Shaping a nanobody against a HicB family antitoxin

A lone tryptophan sits on a helix of the target, a type II toxin-antitoxin system HicB family antitoxin from Chitinophaga, in a site that spans helices and strands.

Target sequence: MENSVVKKKPKARKPKRSKAYLFSPKVINGKDRQYVFNFPLLSVMTKENGQYMIENDMLAIIGVGRTRAEVAQDFADVFDDIYQWYNELPEDQLTPKMLRTKTILNNTIKSVIVAP

Starting nanobody: QVQLQESGGGLVQPGGSLRLSCAASGFTISSYSMYWVRQAPEKGLEWVSTIKSKSGDTYYKDSVKGRFTVSRDNAKNTLYLQMNSLKPEDAAQYYCARTGFILIGPHYRGQGTQVTVSS

All structures and outcomes here are computed rather than measured, so every verdict on binding is a prediction. Numbering runs sequentially along each chain, without an antibody scheme. Each candidate is made from the current lead, initially the starting nanobody, and replaces it only by ranking better.

Does Y59→N, in the binder's CDR2, improve predicted binding over the current lead?

Prediction: No, binding declines. The tyrosine lies against target Q51, V64, G65 and R66, while the asparagine version cannot be placed reliably. A small amide probably cannot cover the same surface.

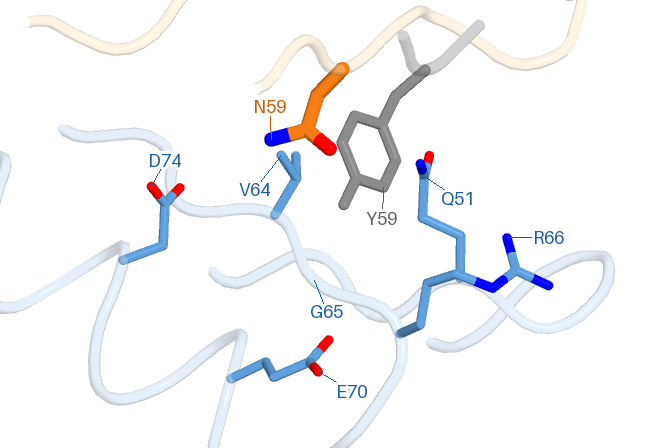
Y59→N near target Q51, V64, G65 and R66, with the old side chain gray, the new one orange and target residues blue. Each close-up shows one of several predicted models, with close polar atoms joined by dashes; the text goes by what most predictions agree on, which may be fewer bonds.

Is the Y59→E candidate predicted to be the better binder?

Prediction: No, it ranks worse. Again no dependable pose emerges, although glutamate could in principle pair with target R66. Both results suggest that the broad ring matters.

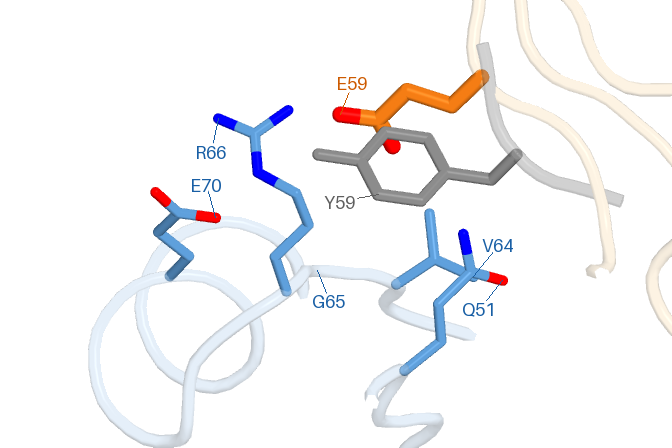
Y59→E with target Q51, V64, R66 and E70.

What would you expect from F101→H in CDR3?

Prediction: Expect stronger binding, probably, and the change is kept. Phenylalanine rests on target W85. Histidine instead meets target I82 and Y86, hydrogen bonding to Y86 and the backbone of L59 and A60. Binder G100 gains a backbone bond with target I62, though binder Y60 loses its bond to target Q51. A ring with polar nitrogens seems to suit this partly polar spot.

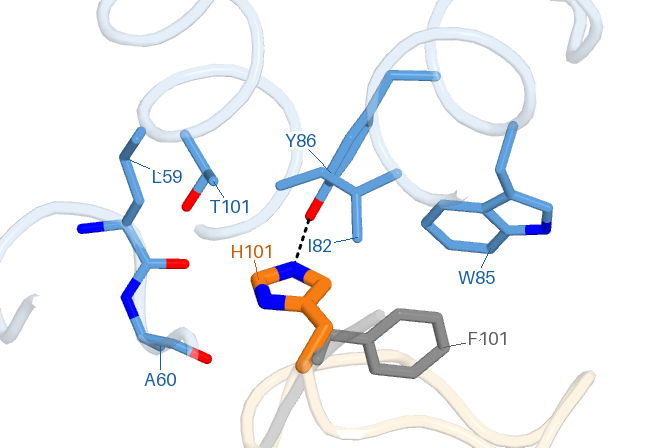
F101→H among target L59, A60, I82, W85 and Y86.

How does I104→M in CDR3 affect modelled binding?

Prediction: It leaves binding about as it is, and isoleucine stays. Either side chain only grazes target W85.

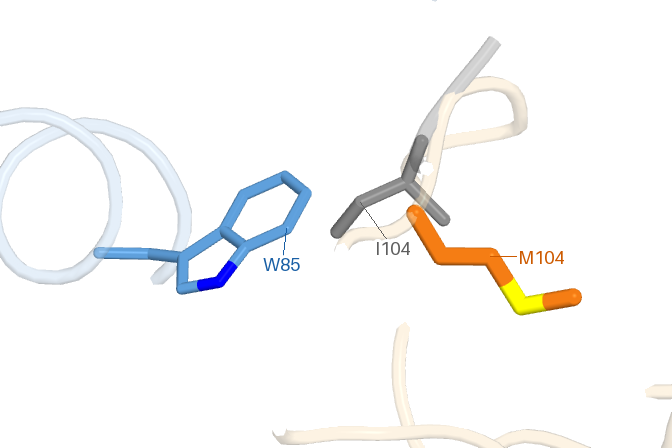
I104→M beside target W85.

Compared with the current lead, does K52→H in CDR2 improve computed binding?

Prediction: No, binding falls. Lysine forms a salt bridge with target D74, lies against target V64 and hydrogen bonds to its backbone. Histidine, shorter and mostly neutral, merely brushes target V64 and E70.

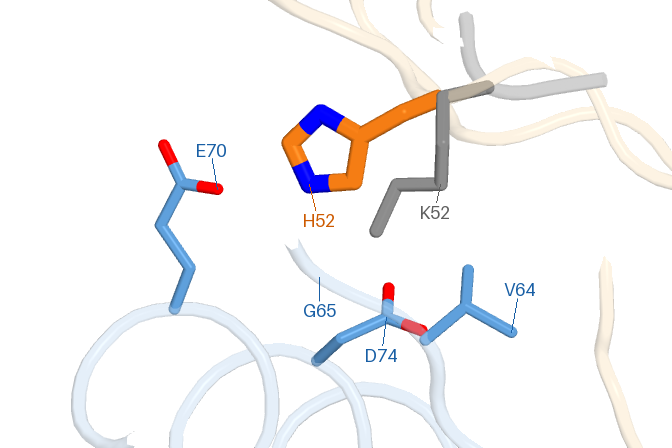
K52→H with target V64, E70 and D74.

Is K52→Q predicted to make a better binder?

Prediction: No, a worse one. Glutamine keeps the hydrogen bond to the target V64 backbone but loses the packing there and the salt bridge to target D74. That hydrogen bond apparently cannot stand in for lysine's charge and reach.

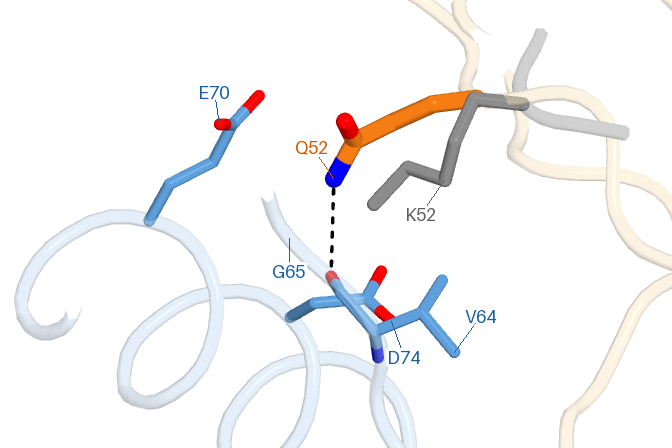
K52→Q with target V64, E70 and D74.

What should happen if H107→P is applied in CDR3?

Prediction: Binding probably strengthens, and this becomes the current lead. Histidine hardly reaches target Q93, and proline makes no lasting contact. Binder Y59 gains a hydrogen bond to the target R66 backbone, but the local contacts do not explain the result.

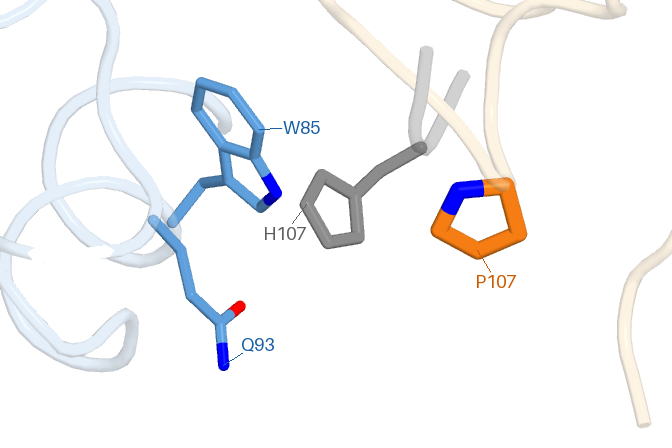
H107→P near target W85 and Q93.

What do G100→W, I102→V and L103→Q, together in CDR3, do to predicted binding?

Prediction: They erode it. Binder Q103 gains hydrogen bonds to target T101 and the M98 backbone. However, binder positions 100 and 102 lose their backbone bonds with target I62 and A60, and binder H101 loses its bonds to target A60 and Y86. The disrupted pairing may be responsible, but no single change can be blamed.

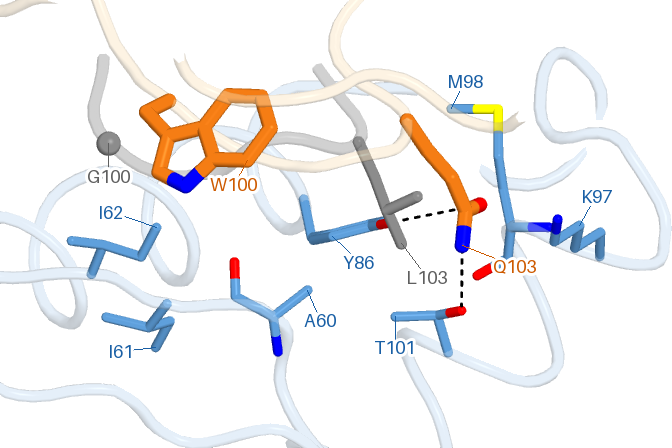
L103→Q and G100→W with target A60, I62, K97, M98 and T101.

Does S33→N in CDR1 improve modelled binding over the current lead?

Prediction: Yes, binding improves, and the change carries forward. Serine has no stable partner, whereas the longer asparagine hydrogen bonds to target D74. Elsewhere, binder K65 gains a salt bridge with target E48, and binder Y59 loses its bond to target R66.

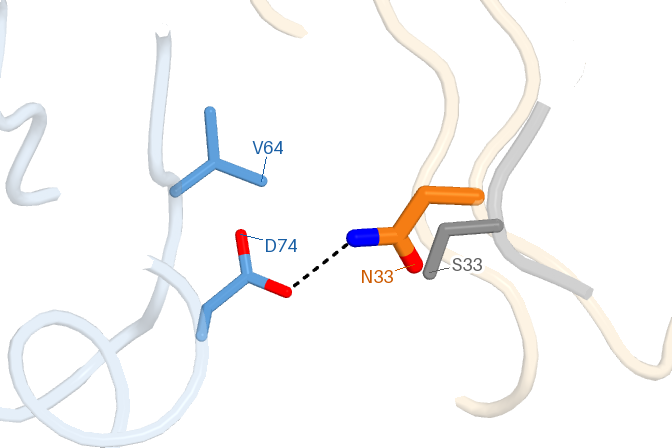
S33→N beside target V64 and D74.

Is the candidate with G100→P, H101→G and I102→L predicted to bind better?

Prediction: No, it fares worse. Proline touches target V78 but, having no backbone NH, gives up glycine's bond with target I62. Glycine at 101 only skims target A60 and I82, without histidine's hydrogen bonds. Leucine preserves the contacts with target A60, and binder L103 gains a backbone bond to target Y86. The losses at 100 and 101 plausibly outweigh that gain, though their effects cannot be separated.

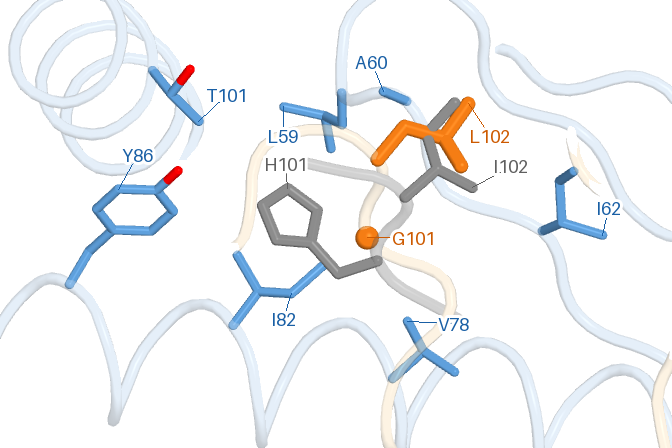
H101→G and I102→L with target L59, A60, I62, I82 and Y86.

What would you expect if N33→Y were applied to the current lead?

Prediction: Expect much weaker binding, most likely. Tyrosine presses against target D74 without asparagine's hydrogen bond. The pose shifts, and binder K52 loses its hold on target V64 and D74. The ring is probably too bulky here.

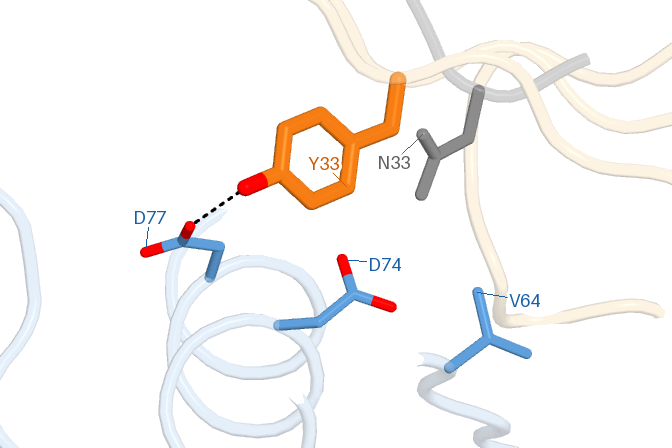
N33→Y with target V64, D74 and D77.

How does T50→S in CDR2 alter computed binding?

Prediction: It weakens binding. Both side chains make only glancing contact with target V64, so the immediate contacts offer no explanation. Farther off, binder K65 loses its salt bridge with target E48 and binder D57 comes near the like-charged target E70, which may contribute despite some added packing by binder W47 and H101.

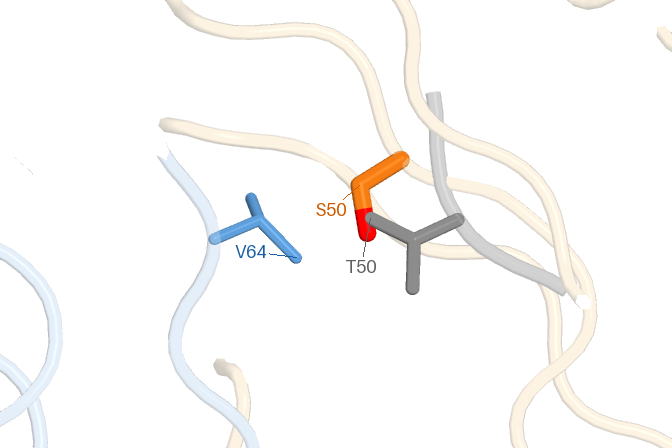
T50→S beside target V64.

Do T58→L in CDR2 and G100→Y and H101→Y in CDR3 improve predicted binding over the current lead?

Prediction: No, binding drops sharply. Position 58 loses its backbone bond to target Q51. Binder Y100 lies against target I62 without glycine's backbone bond, and Y101 makes none of histidine's hydrogen bonds. The nanobody shifts, and binder I102 no longer pairs with the target A60 backbone. Two large rings may crowd this stretch, but the three changes are only tested together.

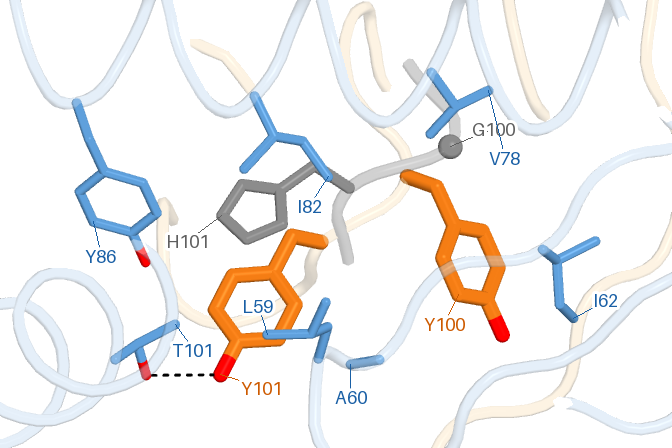
H101→Y and G100→Y with target L59, A60, I62, I82 and Y86.

Is the I104→V candidate predicted to be the better binder?

Prediction: No, it is comparable, and the current lead stands. Isoleucine now rests on target W85, while the shorter valine has no consistent contact. That packing seems to count for little.

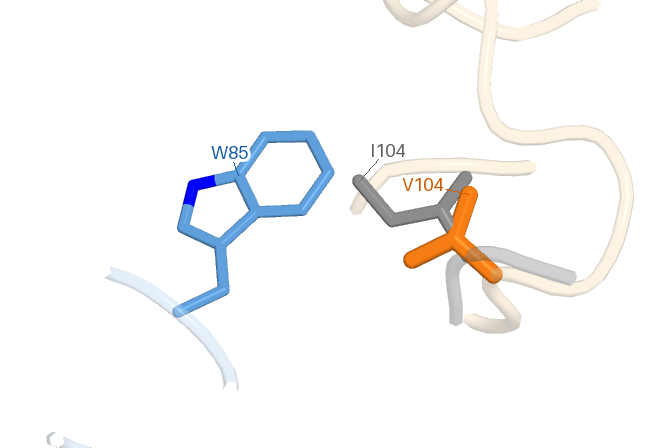
I104→V beside target W85.

What would you expect from I102→W in CDR3?

Prediction: Expect tighter binding, probably, and tryptophan is kept. Isoleucine contacts only target A60. Tryptophan retains that backbone bond and spreads across target D57, A60, I61 and I62, while binder Y35 also settles against I62. The broad ring likely covers more of this mostly nonpolar strand without disturbing the pairing.

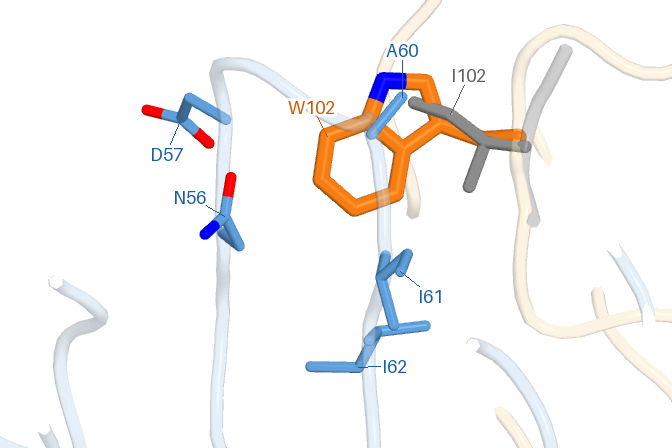
I102→W with target D57, A60, I61 and I62.

How does K52→W affect modelled binding?

Prediction: It erodes binding severely. In the current lead, lysine forms salt bridges with both target E70 and D74. Tryptophan lies against target V64, G65 and E70 but forfeits both bridges and the bond to the V64 backbone, and binder T58 loses its bond to target Q51. Bulk appears to be a poor substitute for positive charge beside this acidic helix.

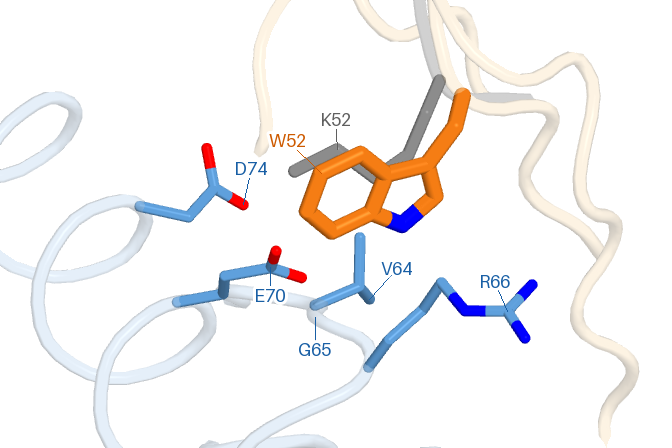
K52→W with target V64, G65, E70 and D74.

Compared with the current lead, do T50→V in CDR2 and I104→V and G105→L in CDR3 improve computed binding?

Prediction: Yes, binding improves, and all three are kept. Valine at 50 sits against target V64 as threonine does, and valine at 104 only brushes target W85. Leucine reaches target M98, where glycine has no lasting contact. In the framework, binder W47 gains a hydrogen bond and K61 a salt bridge, both with target E55. I104→V alone makes little difference on an earlier lead, which hints at the other two changes, but neither can be credited individually.

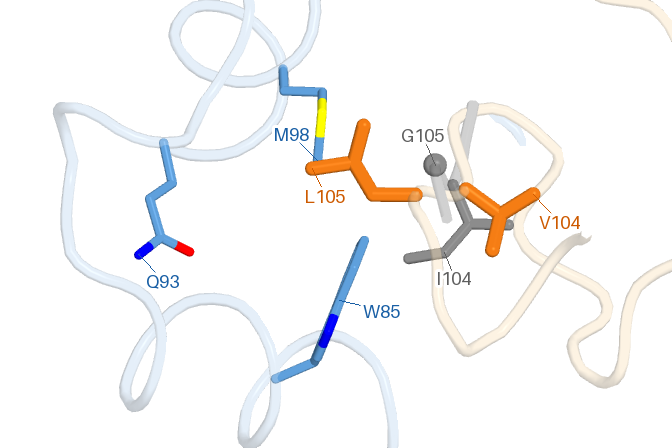
G105→L and I104→V with target W85, Q93 and M98.

This candidate is the best overall. It carries S33→N, T50→V, F101→H, I102→W, I104→V, G105→L and H107→P, ranks far above the starting nanobody and has a confidently predicted interface.

Final nanobody: QVQLQESGGGLVQPGGSLRLSCAASGFTISSYNMYWVRQAPEKGLEWVSVIKSKSGDTYYKDSVKGRFTVSRDNAKNTLYLQMNSLKPEDAAQYYCARTGHWLVLPPYRGQGTQVTVSS

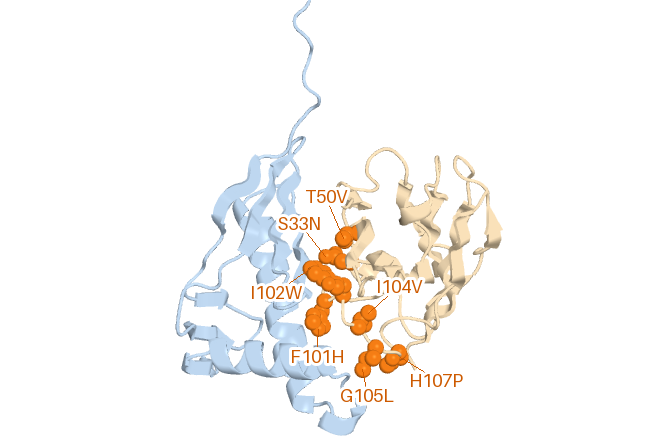
The whole final complex, with the target pale blue, the binder pale orange and side chains that differ from the start as orange spheres.

The predictions favor a binder whose CDR3 pairs with the target backbone at A60 and I62. That means glycine at 100, histidine at 101 to hydrogen bond with target L59, A60 and Y86, and a broad aromatic at 102 to cover the strand. Near the acidic target E70 and D74, they favor a long, positive lysine at binder position 52 and a compact hydrogen-bonding asparagine at 33. Binder Y59 supplies a ring over target Q51, V64 and G65.

Nonpolar side chains at binder positions 50 and 105 are favored as part of a combination, proline at 107 helps for unclear reasons, and 104 tolerates the nonpolar residues tried. The predictions argue against removing the charge at 52, trading the ring at 59 for a smaller polar group, or placing tyrosine at 33 or serine at 50. They also disfavor CDR3 combinations that sacrifice the backbone pairing and histidine's hydrogen bonds, even when new contacts appear in exchange.